The target is a lipid-binding hydrolase from Bacteroides, possibly a single domain of it.

Target sequence: MMNRKLIYLFICALFVFCSCNDDDKIDYTAPGILAGEWWVTYYQETAPDKWEVIGDYKNLPLYTYNSAANKADELFVDDLGEFWDFKVKAFANPGALSFGSDAELPNLSYEDCNVVITEGKVMFNVAKSKTGIVTDSICFKVKFSDDSEQLVYKVEGHKRTGWTDDEY

The binder is a helical miniprotein of 75 residues.

Starting sequence: VEELLKRAEALKGKKAKRLVKKFKRAFSIKYTRAMLYAEENGLDTEEYAEKFYEEFEEEYYEEYEEELEALEAEQ

The predicted pose of the binder on its target:
Amino acid sequence: MMNRKLIYLFICALFVFCSCNDDDKIDYTAPGILAGEWWVTYYQETAPDKWEVIGDYKNLPLYTYNSAANKADELFVDDLGEFWDFKVKAFANPGALSFGSDAELPNLSYEDCNVVITEGKVMFNVAKSKTGIVTDSICFKVKFSDDSEQLVYKVEGHKRTGWTDDEY
Amino acid sequence: VEELLKRAEALKGKKAKRLVKKFKRAFSIKYTRAMLYAEENGLDTEEYAEKFYEEFEEEYYEEYEEELEALEAEQ
């Protein structure tokens, strides 16, 4: 029984290594850092770099959340049916506070719709809620394959605070 | 325009709700662009809006009616 105790210590060290490192990254900082409930406004591009609010599409709920696998490089973006009825699993880069896609993503809400998200970004503590509470911001651009106009839309908003007076 | 919406709103289900949303969304997007065009070209905005309503209804009537009829047949 040479080194049975040493083998146990080695195995325990391996588990401690993996557990501590993964727990800190996944639970505290990775995809959760981009996740949130947001109030967003939708803009259409009417000329190069000129944006106009689309009708009454203002201060609508939008969710970002982790994939079921809780992978650091995946982020669901879900408009809750408020604009285009889109839900996509986008690529995420938590270290850069960015998200999006290089190509068309299948819309998980309905068939025959593909979605491209570009310039997705979260910024901490740069936005203000309805009552002026400092909160995080979200911004991205989006395009839909079933859009007859083939426009680029911009989505901008702030993180929901949960206070009753900050609800729309 | 109102007749198609009324028919769509009488239907049940997620596909019918999506059709109503698609119609209203398309209106909002196209109307904004039409009014900007009228302003940029010095057109009478009330007169141009009336023209827009007629053209929008004609353009979307065929597309939406076909989809609406398919949904009605499923009911």

The target site combines strand residues, including Gln44, Thr46, Glu52 and Tyr153, with loops carrying aromatics (Tyr57, Phe83, Trp84, Tyr110) and acids (Asp85, Glu149). The structures here are models, so every effect on binding is a prediction, not a measurement.

Each mutant is made from and compared with the current lead, initially the starting design. All swaps are in the binder.

## Mutant 1

Problem: What follows from Phe23 to Tyr in helix 2 and Lys51 to Glu in helix 3?

Solution: The pair is predicted to be harmless, and the lead stays. Neither position keeps steady contact with the target before or after, which probably explains why an added hydroxyl and a reversed charge matter little.

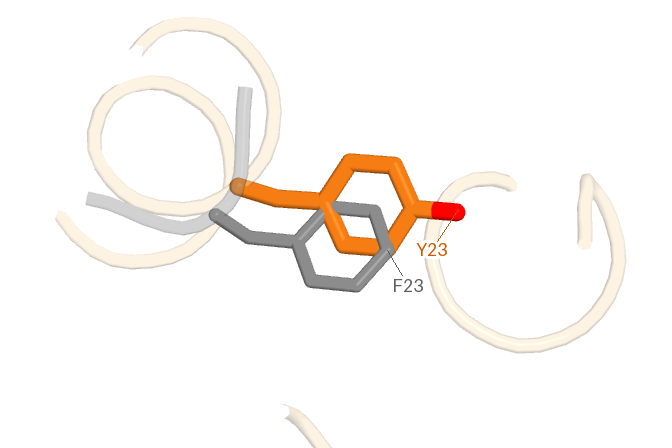
Phe23 to Tyr, with no target residue near enough to draw; close-ups show old side chains in gray, new in orange and target residues in blue. The close-ups each come from a single predicted structure, whose polar contacts are dashed; the description keeps to bonds found in a majority of the models.

## Mutant 2

Problem: How do Ile29 to Thr and Arg33 to Tyr, both in helix 2, fare?

Solution: Computed binding goes down sharply. In the lead, Ile29 rests against target Ile54 and Tyr153, while Arg33 hydrogen-bonds to target Gln44 and the Glu45 backbone. The mutant cannot be placed reliably. Less hydrophobic bulk or a stiff ring replacing arginine could be responsible.

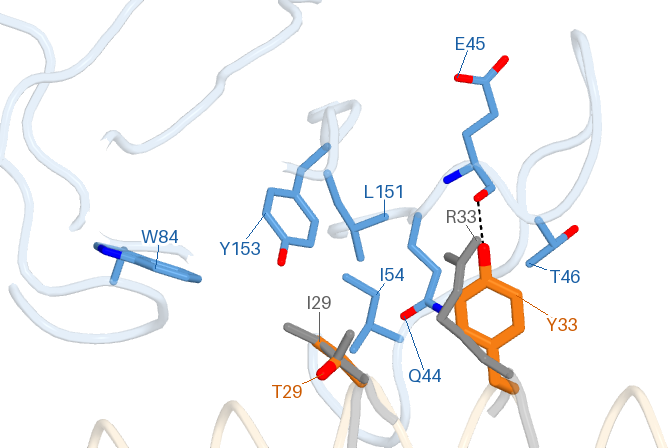
Ile29 to Thr and Arg33 to Tyr, near target Gln44, Glu45, Ile54 and Tyr153.

## Mutant 3

Problem: What if helix 2 takes Arg18 to Phe, Arg25 to Glu and Lys30 to Arg?

Solution: This set is computed to be strongly unfavorable, and its binding position is uncertain. Phenylalanine cannot replace Arg18's salt bridge to target Asp85. Glutamate puts negative charge where Arg25 lay against target Tyr57, Phe83 and Trp84. Position 30 keeps the charge that paired with target Glu149, making it the least likely culprit.

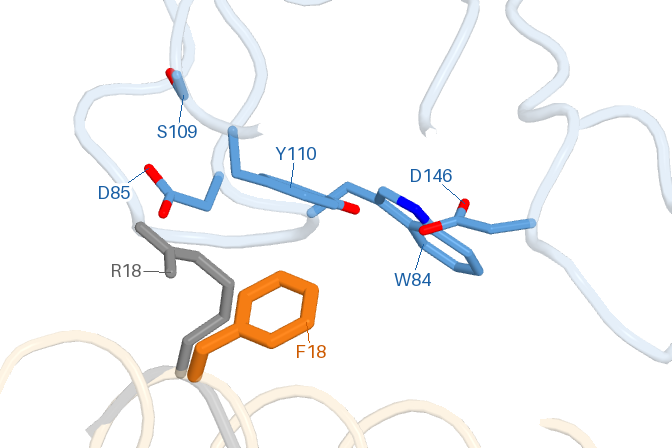
Arg18 to Phe, overlaid on the earlier design's pose, near target Asp85 and Tyr110.

## Mutant 4

Problem: What does Lys30 to Glu, in helix 2, do alone?

Solution: It comes out behind in the prediction. Lys30 forms a salt bridge with target Glu149, whereas Glu30 sets one acid beside another, suggesting repulsion. Binder Arg33 also loses its hydrogen bond to the target's Glu45 backbone.

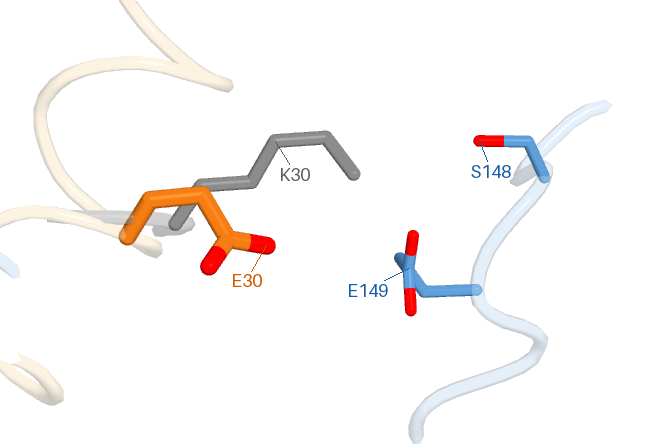
Lys30 to Glu, beside target Ser148 and Glu149.

## Mutant 5

Problem: How does Tyr60 to Lys, in helix 3, compare?

Solution: Computed binding goes up, and this becomes the current lead. Both side chains only graze target Ser148, and binder Glu59 now sits near the like-charged target Glu149, so the contacts do not explain the gain. Positive charge may suit this acidic loop.

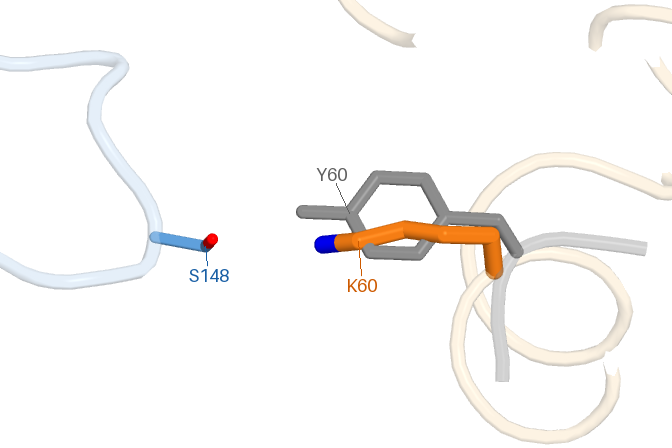
Tyr60 to Lys, beside target Ser148.

## Mutant 6

Problem: Does Glu2 to Gln, in helix 1, matter?

Solution: The prediction is essentially unchanged, so the lead stays. The swap removes a charge at a position with no lasting target contact in either form.

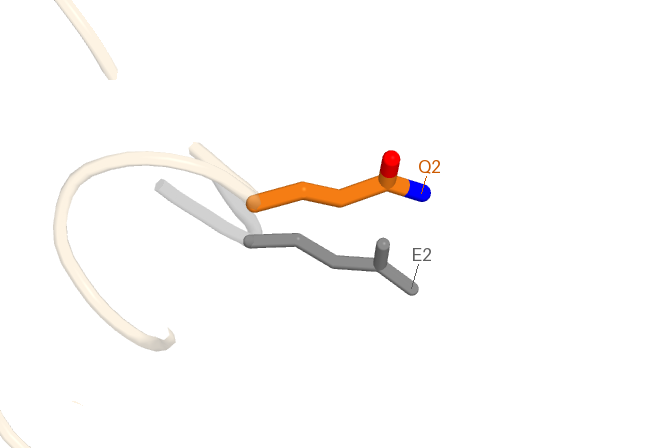
Glu2 to Gln, with no target residue near enough to draw.

## Mutant 7

Problem: What comes of Ala26 to Glu and Ser28 to Ala in helix 2, plus Glu65 to Leu in helix 3?

Solution: The trio is computed to be favorable and carries forward. Glu26 newly brushes target Ser148, Ala28 skims target Ile54, Gly55 and Tyr57 as serine did, and position 65 stays off the interface. Binder Thr32 gains a hydrogen bond to the target's Gly55 backbone, and binder Lys21 settles against target Gly81. The helix may sit better, but no single swap can take the credit.

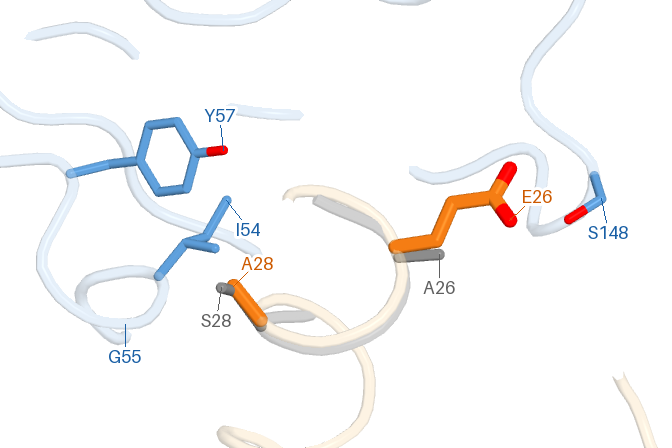
Ser28 to Ala and Ala26 to Glu, near target Ile54, Gly55, Tyr57 and Ser148.

## Mutant 8

Problem: What is the effect of Glu59 to Arg in helix 3?

Solution: The swap is predicted to be harmful. Glu59 lies near target Glu149, so reversing its charge looks attractive, yet Arg59 finds no steady partner on the target. The contacts leave the loss unexplained.

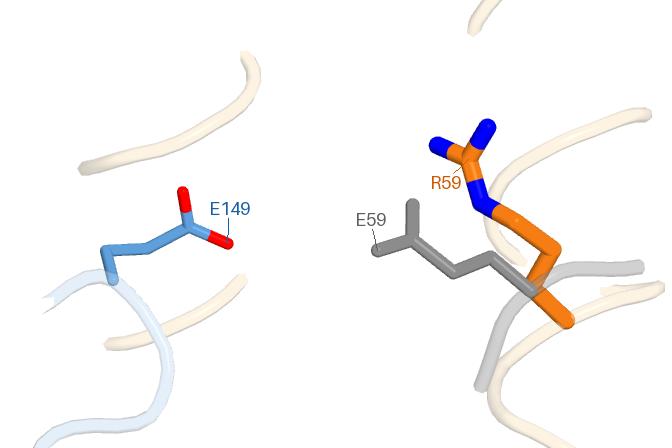
Glu59 to Arg, near target Glu149.

## Mutant 9

Problem: How does helix 2 respond to Arg25 to Phe, Ala28 to Met and Leu36 to Tyr?

Solution: The mutant comes out far behind in the prediction. Phe25 keeps arginine's aromatic neighbors and reaches target Tyr153, but cannot hydrogen-bond to the target's Phe83 backbone. Met28 presses on target Ile54 and Gly55, and Tyr36 takes leucine's place against target Thr46 and Glu52. Binder Thr32 and Arg33 lose their hydrogen bonds to target Gly55 and Gln44. The added nonpolar contact apparently cannot repay the lost polar bonds.

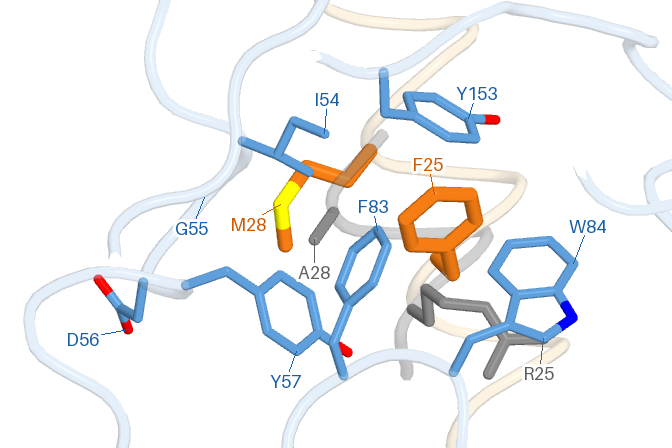
Arg25 to Phe and Ala28 to Met, near target Ile54, Gly55, Tyr57, Phe83 and Trp84.

## Mutant 10

Problem: What happens with Lys60 to Gln in helix 3?

Solution: Computed binding goes down. In the current lead, Lys60 hydrogen-bonds to target Ser148, while the shorter, neutral glutamine makes no lasting contact. Lysine has now outperformed both tyrosine and glutamine, suggesting that its charge or flexible reach helps.

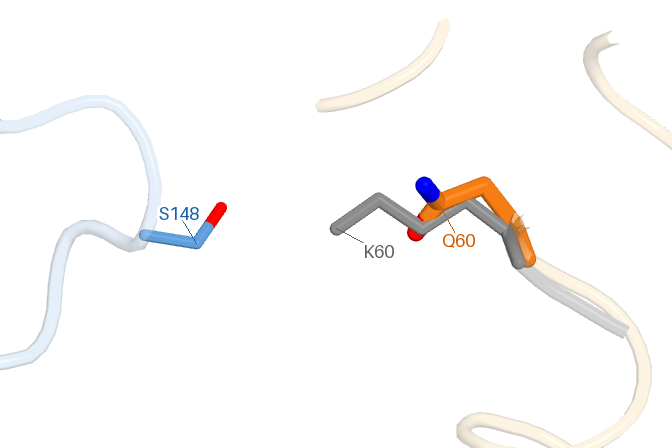
Lys60 to Gln, beside target Ser148.

## Mutant 11

Problem: Where do Arg25 to Asp, Ile29 to Leu and Arg33 to Phe, all in helix 2, leave the design?

Solution: They are predicted to be very harmful, and no dependable bound arrangement emerges. Aspartate lacks Arg25's reach across the target's aromatics, leucine reshapes the contact with target Ile54 and Tyr153, and phenylalanine cannot supply Arg33's hydrogen bonds. Any of these could contribute.

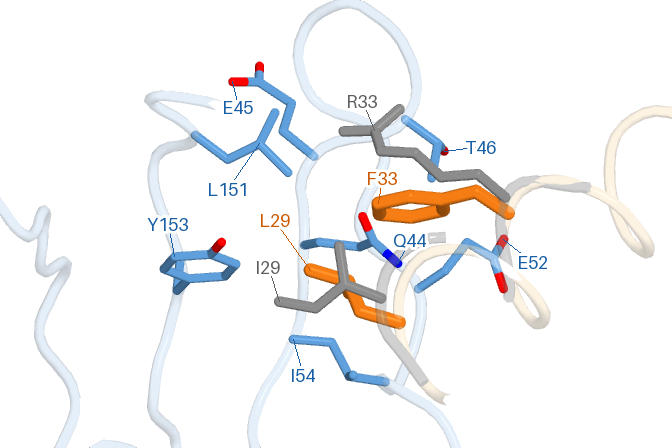
Arg33 to Phe and Ile29 to Leu, overlaid on the earlier design's pose, near target Gln44, Glu45, Ile54 and Tyr153.

## Mutant 12

Problem: How does Glu66 to Gln, in helix 3, fare?

Solution: Computed binding holds level, and the lead is kept. Neither the acid nor the amide engages the target steadily.

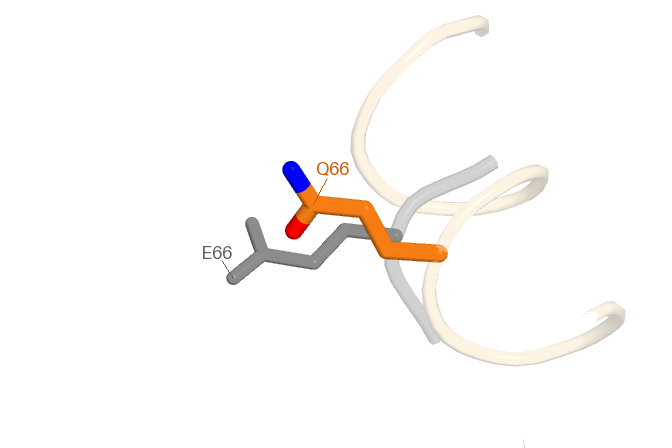
Glu66 to Gln, with no target residue near enough to draw.

## Mutant 13

Problem: What if Arg33 to Ser and Leu36 to Lys in helix 2 accompany Lys60 to Gln in helix 3?

Solution: The combination is predicted to be harmless, and the lead stays. Ser33 still hydrogen-bonds to target Gln44, though arginine's other contacts vanish. Lys36 retains leucine's contacts and adds a salt bridge to target Glu52, while Gln60 again loses target Ser148. Since Lys60 to Gln alone was unfavorable, the other swaps seem to compensate, perhaps through the new bridge.

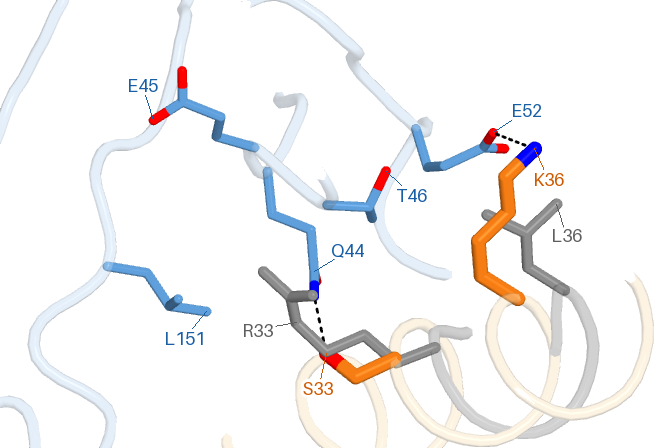
Arg33 to Ser and Leu36 to Lys, near target Gln44, Thr46 and Glu52.

## Mutant 14

Problem: What does Tyr37 to Glu do in helix 2?

Solution: It comes out even in the prediction and is not kept. Although it lies on the binding helix, this position has no steady target partner as either a ring or an acid.

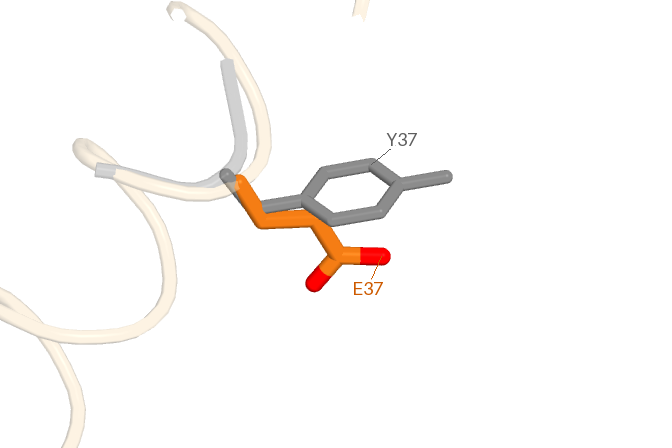
Tyr37 to Glu, with no target residue near enough to draw.

## Mutant 15

Problem: What results from Tyr31 to His and Leu36 to Val, both in helix 2?

Solution: The pair comes out ahead in the prediction and becomes the current lead. Position 31 makes no lasting target contact either way. The smaller Val36 stays against target Glu52 but lets go of Thr46. These contacts do not account for the gain, which could come from either swap.

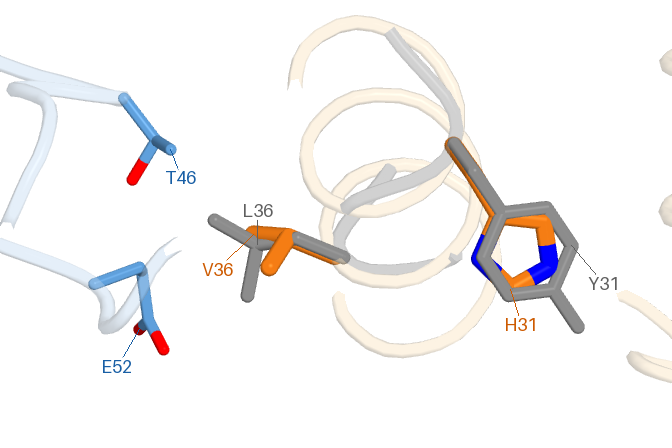
Leu36 to Val and Tyr31 to His, with target Thr46 and Glu52.

## Mutant 16

Problem: How do Arg25 to Lys and Val36 to Ala, in helix 2, compare?

Solution: Together they are computed to be unfavorable. Lys25 keeps the charge and the aromatic contacts but loses the hydrogen bond to the target's Phe83 backbone. Ala36 touches target Thr46 instead of Glu52. Arginine's guanidinium group may offer more than charge, though the alanine could also be responsible.

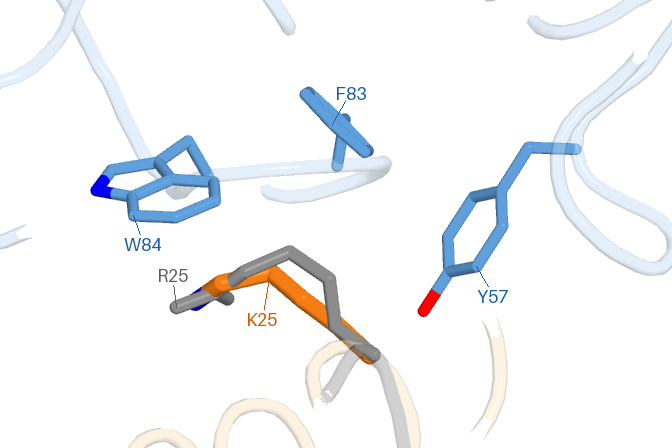
Arg25 to Lys, against target Tyr57, Phe83 and Trp84.

## Mutant 17

Problem: What follows from Tyr53 to Arg and Glu57 to Asp in helix 3?

Solution: Computed binding stays about the same, as neither position holds on to the target before or after. Binder Val36 regains target Thr46 and binder Glu59 no longer sits close to target Glu149, with no evident benefit. The lead stands.

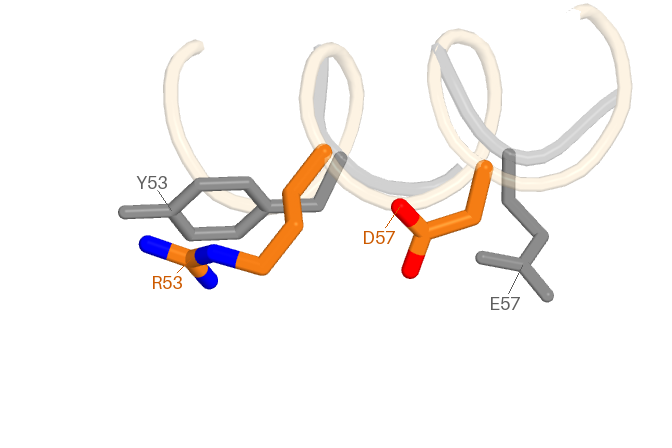
Tyr53 to Arg and Glu57 to Asp, with no target residue near enough to draw.

## Mutant 18

Problem: What do Arg18 to Gly, Arg25 to His and Val36 to Gln do in helix 2?

Solution: Computed binding goes down steeply, and the model finds no trustworthy placement. Glycine removes the side chain that met target Asp85 and Tyr110, and may loosen the helix. Histidine lacks Arg25's reach toward the target's Phe83 backbone, and glutamine replaces a compact nonpolar group beside target Glu52. Their separate effects are unknown.

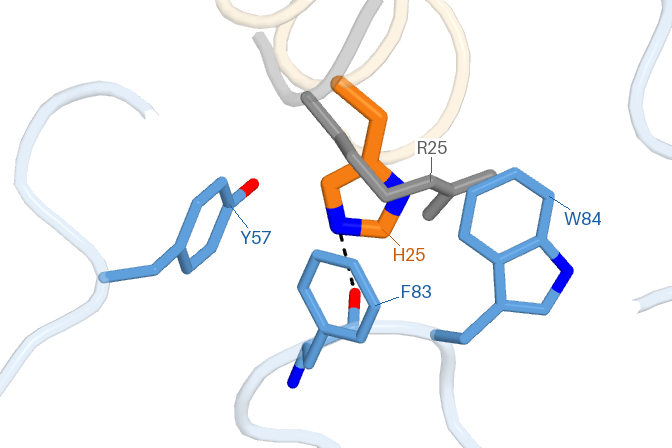
Arg25 to His, near target Tyr57, Phe83 and Trp84.

## What this target wants

The best design is mutant 15, which comes out far ahead of the start in the prediction. It carries Ala26 to Glu, Ser28 to Ala, Tyr31 to His, Leu36 to Val, Tyr60 to Lys and Glu65 to Leu.

Final sequence: VEELLKRAEALKGKKAKRLVKKFKREFAIKHTRAMVYAEENGLDTEEYAEKFYEEFEEEKYEEYLEELEALEAEQ

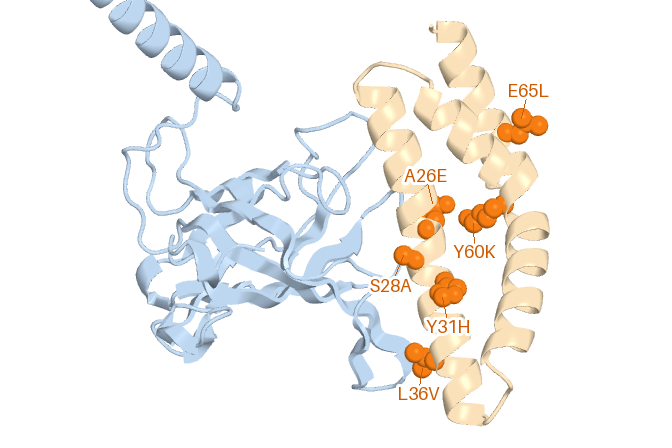
The final complex, with the target pale blue, the binder pale orange and side chains that differ from the start as orange spheres.

Helix 2 carries the interface. The predictions favor Arg25 against the target's Tyr57, Phe83 and Trp84, hydrogen-bonded to the Phe83 backbone. Every mutant replacing it falls behind, although each includes other swaps. They also favor positive charges facing the target's acids: Arg18 for Asp85 and, with more direct evidence, Lys30 for Glu149.

The best model has hydrophobic Ile29 against target Ile54 and Tyr153, small Ala28 against Tyr57, Lys21 against Gly81, and Thr32 bonding to the Gly55 backbone. Position 33 appears to need a hydrogen bond to target Gln44, which arginine or serine can supply. Valine suits position 36, lysine is a plausible alternative there, and lysine is preferred at position 60.

The predictions argue against an acid at position 30 or arginine at 59, and against combinations that trade helix 2's hydrogen bonds for bulky nonpolar groups. Most swaps away from the interface leave computed binding unchanged.